Interviewer: A lone phenylalanine is the only aromatic residue at this site on a bacterial HicB-like antitoxin domain protein.

The target sequence is: MKSYNYPVTIKILYEKEAKEAPYIAYIPEFDVSSCGKTEEIAVKNVRQALEITIEEVKRKGNLEEFLQESGISVKKSLFSFPKIIIQPFPFYL

The starting design, a helical minibinder of 84 residues, is: SDVSPRAREVVWEQLPQEKAGYGPEAIAEIGEAYERLREEARRGDPRAVERFKASVREIAARHGVPPPRRNGPALRLLEKLARL

Here is the predicted structure of the unmutated complex.
Amino acid sequence: MKSYNYPVTIKILYEKEAKEAPYIAYIPEFDVSSCGKTEEIAVKNVRQALEITIEEVKRKGNLEEFLQESGISVKKSLFSFPKIIIQPFPFYL
Amino acid sequence: SDVSPRAREVVWEQLPQEKAGYGPEAIAEIGEAYERLREEARRGDPRAVERFKASVREIAARHGVPPPRRNGPALRLLEKLARL
């Protein structure tokens, strides 16, 4: 089976109240999160969480549908990557 | 709600990292509570998930750690995998 590198977004948040694992890593494309003692650990853990999610989806035979829900086209081209834009938004507090 | 043993192992490895003071005994008790959730869910008990959440809070309290106000990333991952 051929492997593909699909870009994912990882958002890192710091939650002081979660003393032992204050770094939260979240992958919005697949709605998967994890945490860690450091940013690096949180990233490692969220990648592991995504890996196991994909493995479970494959085991249940739902991979194409799961990827399509995440905006990844598998019927025509596996090379269609999303555009990711990060822009400021003004908040009045 | 069929979650592979490998996926459950990943959840159990990450759970102590997200909760202060969760030692191996507490994790084992949560694992036992999860096996009860599996049996109750297989029988169609609609309250199985809520009973599991209550068990996790009770286990945390007995081991002197703060009970979760809501499920953290590890338990949310388990719930997500169970819905697949």

What kind of evidence do we have?

Designer: All the structures and binding effects here are computed predictions, and none is a laboratory measurement. Each mutant is compared with the reference, meaning the best design so far. At first that is the starting design, which has no reliable placement on the target, so its contacts are unknown.

Interviewer: What does A82L do, in the binder's fourth helix?

Designer: Predicted affinity stays about level. The placement is still uncertain, and the larger hydrophobic side chain brings no evident benefit, so Ala82 stays.

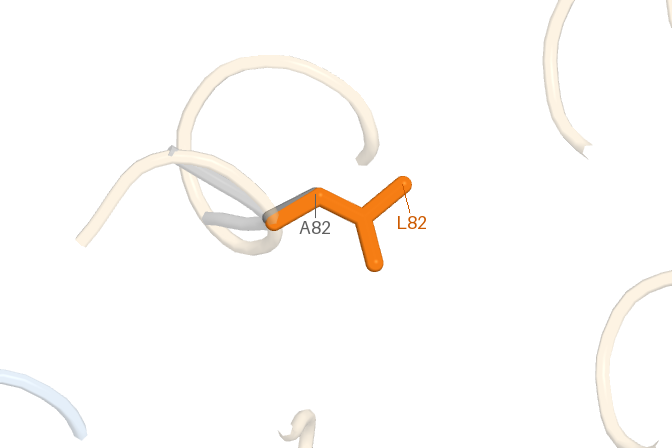
A82L, with the old side chain gray and the new one orange; target residues, blue in these close-ups, are here too distant to draw. Throughout, dashed lines are the polar contacts of just the one model drawn; only those that persist from model to model count as bonds in the text.

Interviewer: And A7M, in the first helix?

Designer: Predicted affinity falls. Methionine needs more room than alanine, but without a trustworthy pose I can't say whether crowding is the cause.

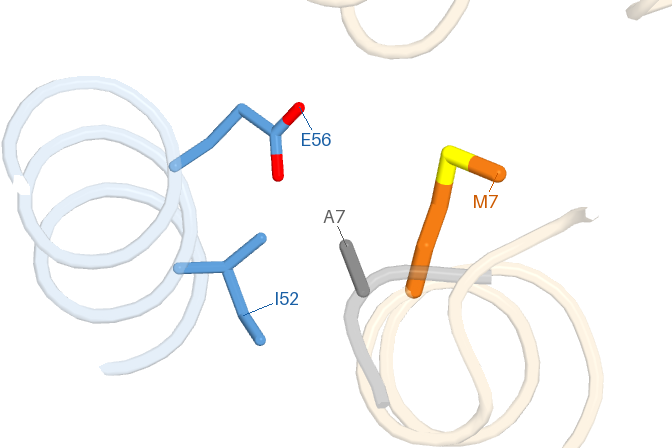
A7M, shown with target Ile52 and Glu56.

Interviewer: What about D2R, in the opening loop, together with L81A in the fourth helix?

Designer: The pair lowers predicted affinity. One substitution reverses a charge and the other removes hydrophobic bulk. Either could matter, and there are no dependable contacts to consult.

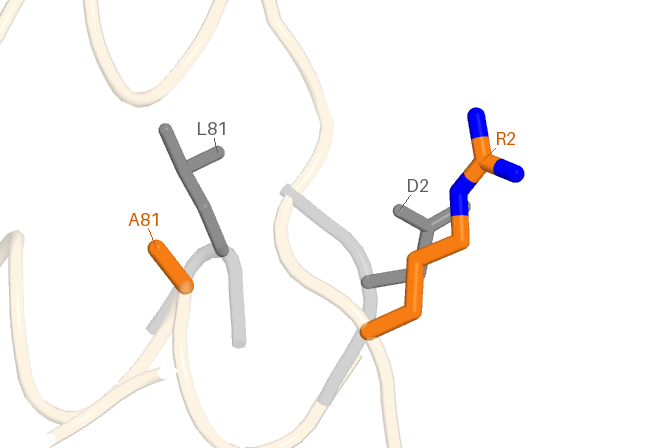
D2R and L81A, with the old binder laid onto the new pose.

Interviewer: How does Q17Y fare, in the first helix?

Designer: Predicted affinity falls when this amide becomes an aromatic ring. The binder's position remains unresolved, and so does the reason.

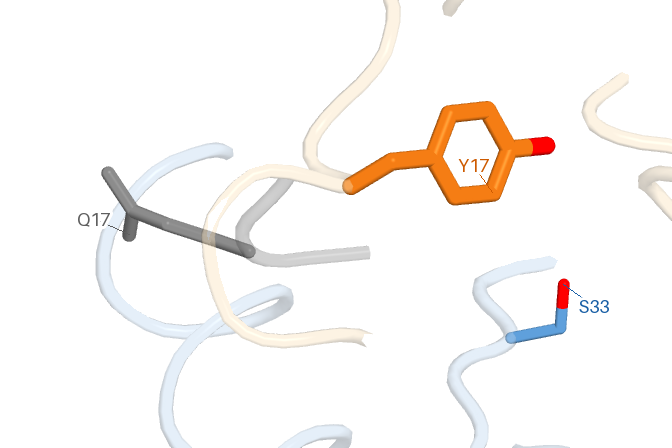
Q17Y and target Ser33, with the old binder laid onto the new pose.

Interviewer: And R6Y, earlier in that helix?

Designer: There is a fall in predicted affinity. The binder gives up a positive charge, though this mutant has no clear pose to show why that might matter.

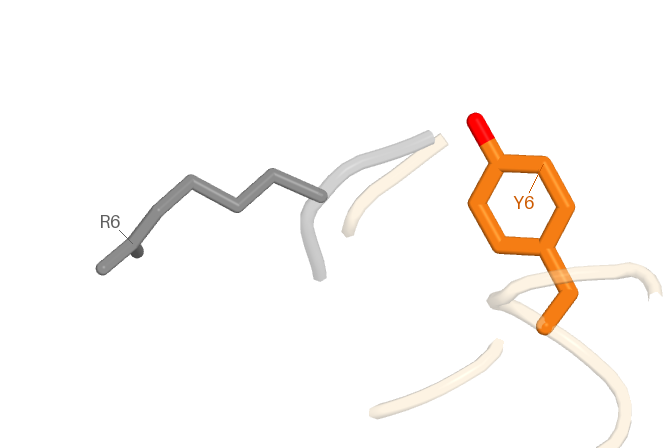
R6Y, with the old binder superimposed on the new pose.

Interviewer: What follows from L77A, in the fourth helix?

Designer: Predicted affinity drops. Trimming leucine could cost packing within the binder or against the target, but the modelled complex is too uncertain to tell.

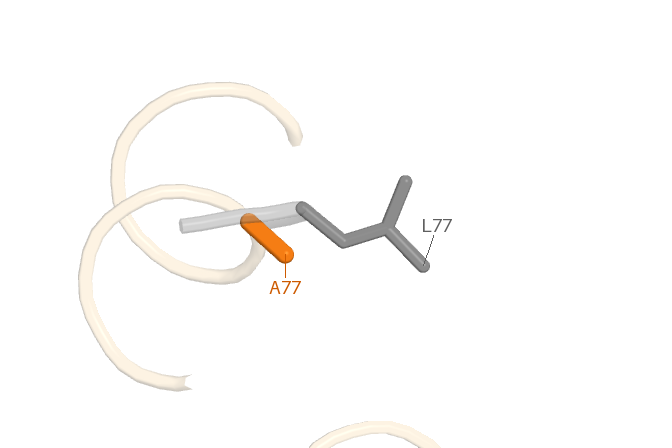
L77A, with the old binder overlaid on the new pose.

Interviewer: Suppose S4Y, in the opening loop, comes with A82W.

Designer: With both rings added, predicted affinity falls. No convincing pose emerges, and their effects can't be separated. The starting design is still the reference.

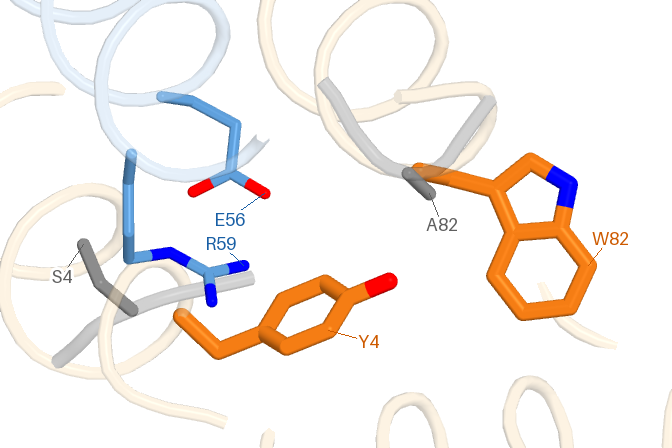
S4Y and A82W, shown with target Glu56 and Arg59.

Interviewer: What about P68E, in the loop before the fourth helix?

Designer: Predicted affinity rises sharply, and this mutant becomes the reference. The binder now has a credible pose, yet its Glu68 makes no lasting contact with the target. Proline restricts the backbone, so replacing it may let the loop arrange the helices more favorably, though the new charge could also contribute.

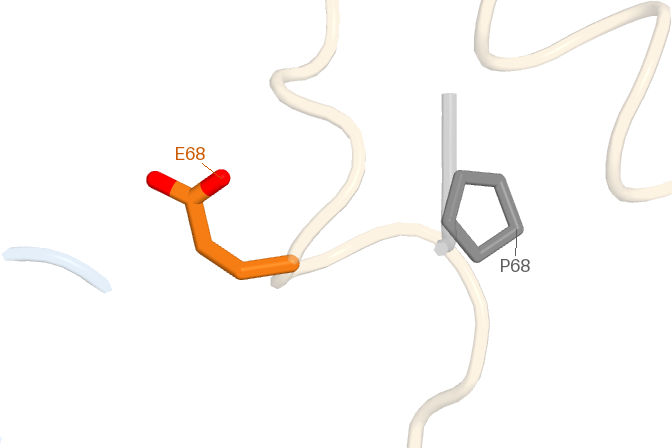
P68E, with the old binder laid onto the new pose.

Interviewer: With Glu68 carried forward, what does L15A do?

Designer: Leu15, in the binder's first helix, has no consistent contact with the target. Predicted affinity falls steeply on shortening it, and the pose becomes uncertain again. The leucine may support the binder's own fold.

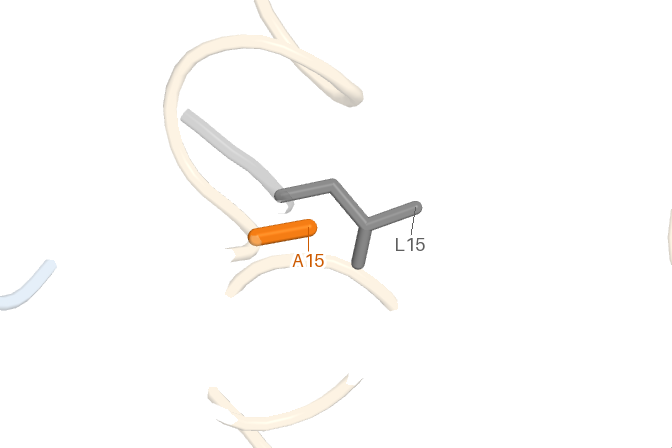
L15A, with no target residue near enough to draw.

Interviewer: And E32A with K53A, in the second and third helices?

Designer: Neither original residue steadily touches the target. Predicted affinity rises, and both substitutions join the reference. The alanines don't engage the target either, and binder Arg69 loses its hydrogen bond to the backbone of target Glu17, so contacts don't explain the gain. Alanine's preference for helices might help, but neither substitution can be credited alone.

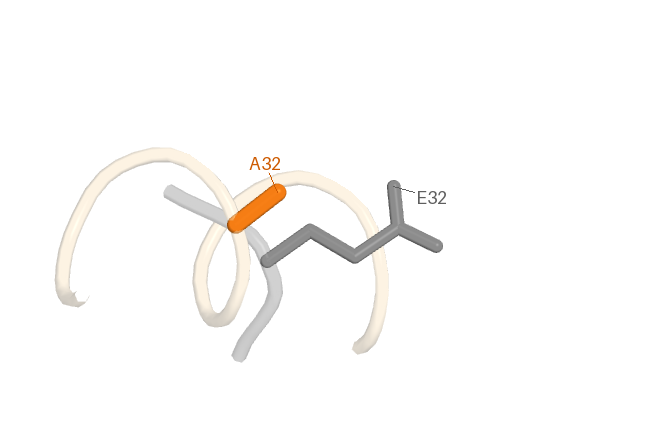
E32A, with no target residue within drawing range.

Interviewer: What happens with Q14M and R76L?

Designer: Gln14, on the binder's first helix, hydrogen bonds to target Ser34, Gln48 and the backbone of Asn45, and also rests against Asn45. Arg76, on its fourth helix, only grazes target Ser33. Predicted affinity falls heavily, and no dependable pose remains. Methionine can't reproduce the amide's hydrogen bonding, which is a plausible cause, although losing the arginine may contribute.

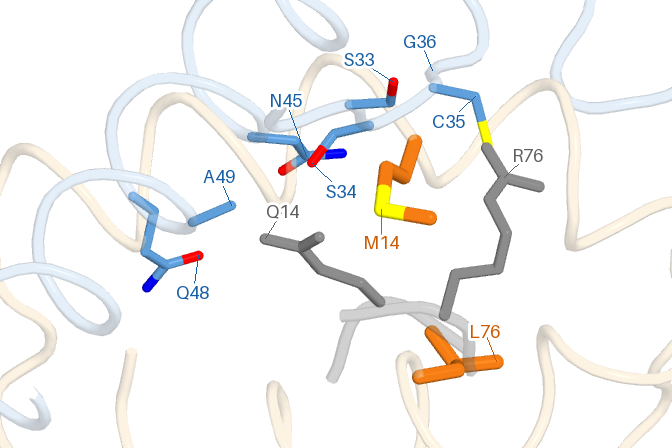
Q14M and R76L laid onto the earlier pose, with target residues including Ser33, Ser34, Asn45 and Gln48.

Interviewer: How about L77I and K80I, both in the fourth helix?

Designer: Binder Leu77 lies against target Ala49, while Lys80 hydrogen bonds to the backbone of the target's phenylalanine, Phe30. The result is a large fall in predicted affinity, with the placement now in doubt. Isoleucine's side chain can't donate that bond, and its branching near the backbone may fit poorly at either position.

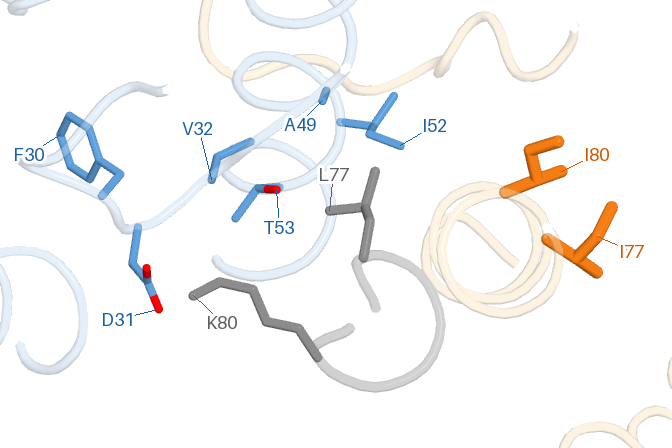
L77I and K80I laid onto the earlier pose, with target residues including Phe30, Ala49 and Thr53.

Interviewer: What does L15A do in the current reference, which has Ala32 and Ala53?

Designer: Binder Leu15 still has no regular partner on the target, and again predicted affinity falls a long way. This time there is a pose, in which Ala15 makes no steady contact either. Both results suggest an indirect structural role for the leucine.

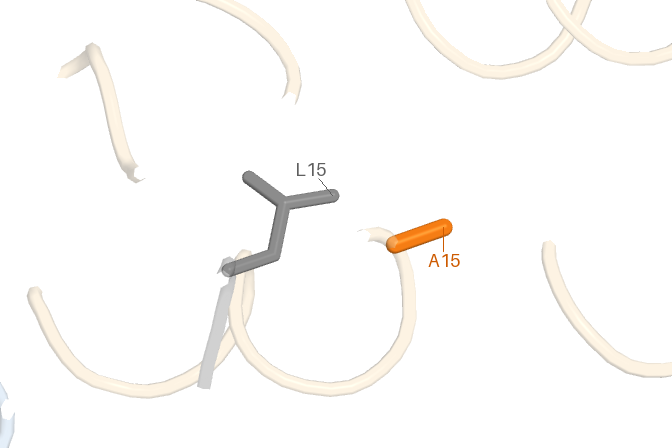
L15A, with the old binder superimposed on the new pose.

Interviewer: And next door, P16V?

Designer: Binder Pro16 likewise lacks a stable target contact. Predicted affinity rises, so Val16 enters the reference. The valine gains no such contact. My inference is that it steadies the first helix, since it has the backbone amide hydrogen that proline lacks.

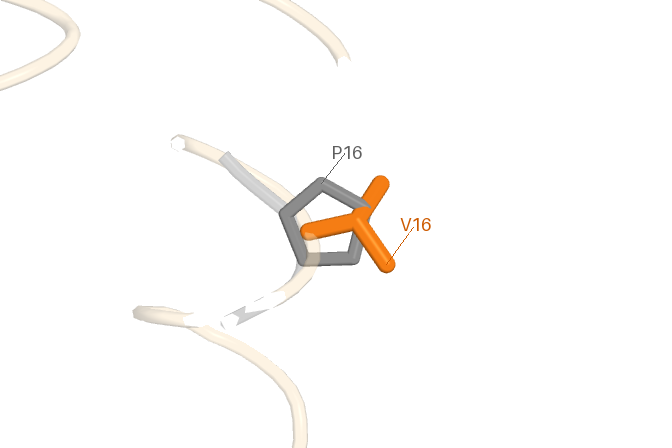
P16V, with no target residue close enough to appear.

Interviewer: What comes of Q14H with I59L?

Designer: Binder Gln14 has its bonds to target Ser34, Asn45 and Gln48, while Ile59, in the third helix, has no persistent target contact. Predicted affinity is essentially unchanged, and the reference stands. His14 still bonds to Ser34 and Gln48 and leans on Asn45, though the backbone bond is gone. Histidine can both donate and accept hydrogen bonds, which probably lets it stand in for glutamine.

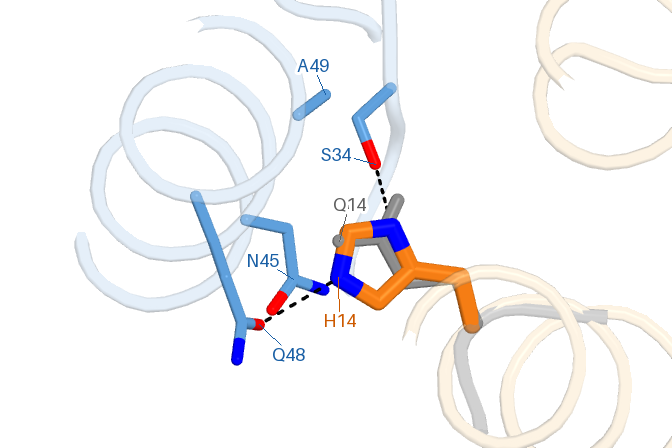
Q14H among target Ser34, Asn45, Gln48 and Ala49.

Interviewer: And R6H with Q14S?

Designer: Binder Arg6 forms salt bridges with target Glu51 and Glu55 and lies along Glu55, and Gln14 holds the same polar network. Here predicted affinity falls. His6 merely brushes target Ile52 and Glu55, and Ser14 scarcely reaches Ser34. Histidine is mostly uncharged and serine is short, so lost charge pairing and lost reach could each contribute.

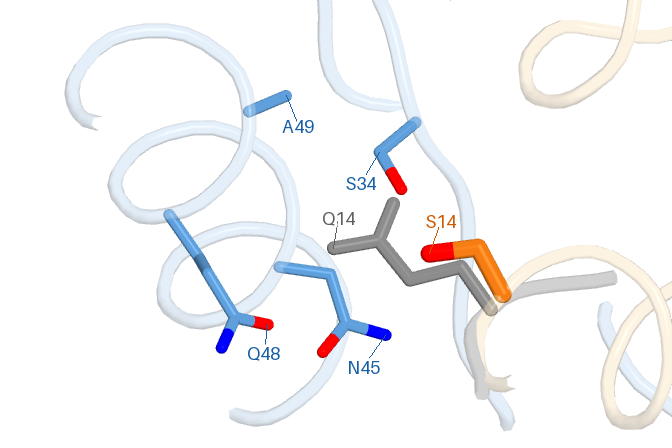
Q14S among target Ser34, Asn45, Gln48 and Ala49.

Interviewer: What does K80E do on its own?

Designer: Binder Lys80 donates its hydrogen bond to the backbone of target Phe30. Predicted affinity plunges, and the binder can no longer be placed reliably. Glutamate can't donate to a carbonyl, and target Asp31 nearby might repel it. A need for a donor would also fit the earlier mutant containing K80I.

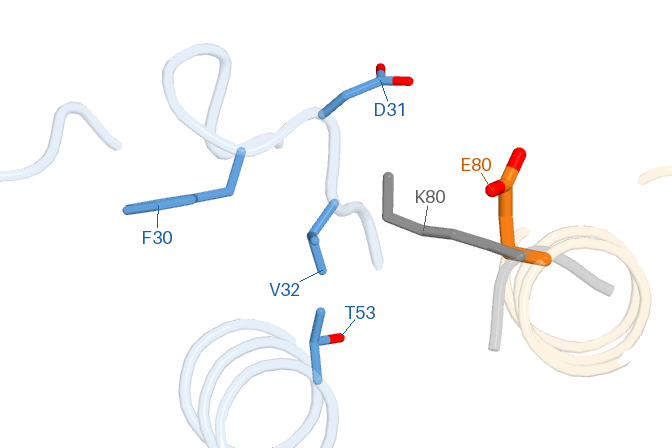
K80E laid onto the earlier pose, with target Phe30, Asp31, Val32 and Thr53.

Interviewer: How does A7D turn out?

Designer: Binder Ala7 sits against target Glu56. Predicted affinity falls sharply. Asp7 touches target Ile52 but brings its negative charge close to Glu55 and Glu56. Binder Ser4 also loses its packing against target Arg59, and Arg6 its salt bridge to Glu51. Repulsion probably unsettles this end of the helix. Neutral methionine was unfavorable in the starting design, so size may matter too.

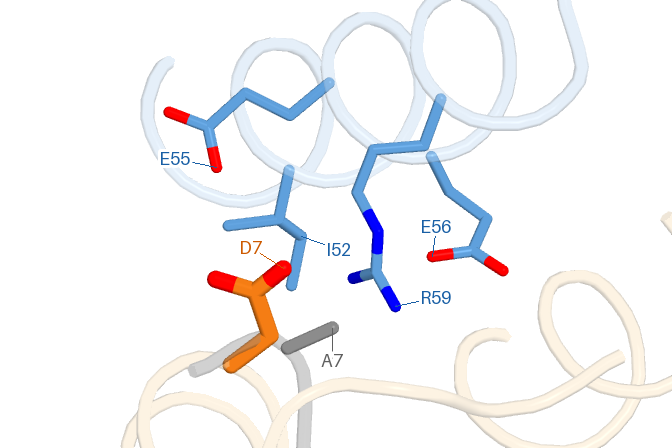
A7D, shown with target Ile52, Glu55, Glu56 and Arg59.

Interviewer: What about Q17Y combined with R76K?

Designer: In this reference, binder Gln17 hydrogen bonds to target Asn45, and Arg76 to target Ser33. The mutant's predicted affinity falls far below the reference's. Neither new residue keeps a steady contact, and the pose shifts. Binder Gln14 loses its bond to Gln48, Lys80 its bond to Phe30, and Leu84 its packing against Glu56. Tyrosine may be too bulky and lysine too short to preserve the alignment. Q17Y alone was unfavorable earlier, but that doesn't establish its share here.

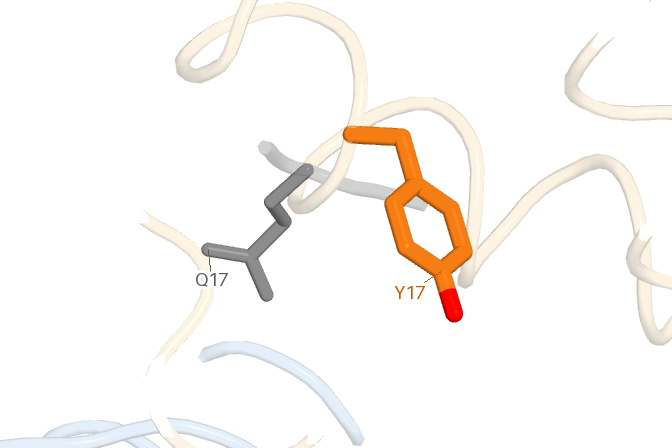
Q17Y, with the old binder laid onto the new pose.

Interviewer: Which design comes out best overall?

Designer: The one carrying P16V, E32A, K53A and P68E. Its predicted affinity is far above the start's, and its interface is modelled with confidence.

Its sequence is: SDVSPRAREVVWEQLVQEKAGYGPEAIAEIGAAYERLREEARRGDPRAVERFAASVREIAARHGVPPERRNGPALRLLEKLARL

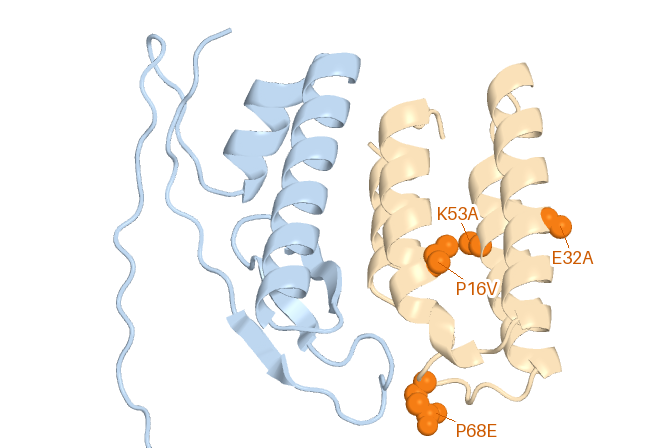
The whole final complex, with the target pale blue, the binder pale orange and side chains that differ from the start as orange spheres.

Interviewer: So what does this target want from a binder?

Designer: The predictions favor an interface built from the binder's first and fourth helices and its two ends. Facing the target's acidic helix, they favor a long, positive Arg6 for Glu51 and Glu55, and a small, neutral Ala7 against Glu56. Position 14 suits a polar side chain that reaches target Ser34 and Gln48, either glutamine or histidine. Binder Gln17, Arg76 and Lys80 supply hydrogen bonds to target Asn45, Ser33 and the Phe30 backbone, respectively.

Nonpolar side chains fill in around these. Binder Val10 meets target Ile52, Pro73 covers the strand from Ser33 to Cys35, and Leu77, Leu81 and Leu84 follow the target helix from Ala49 to Lys60. Binder Asp2 pairs with target Arg59, and Ser4 bonds to Glu56. These roles rest mainly on the final model.

The predictions disfavor negative charge at binder positions 7 and 80, shortening Leu15, and combinations that strip out the polar contacts. They also favor attention to the supporting structure, because none of the retained substitutions steadily touches the target. Val16 and Glu68 in place of prolines, along with the paired alanines, probably help by shaping how the binder presents its helices.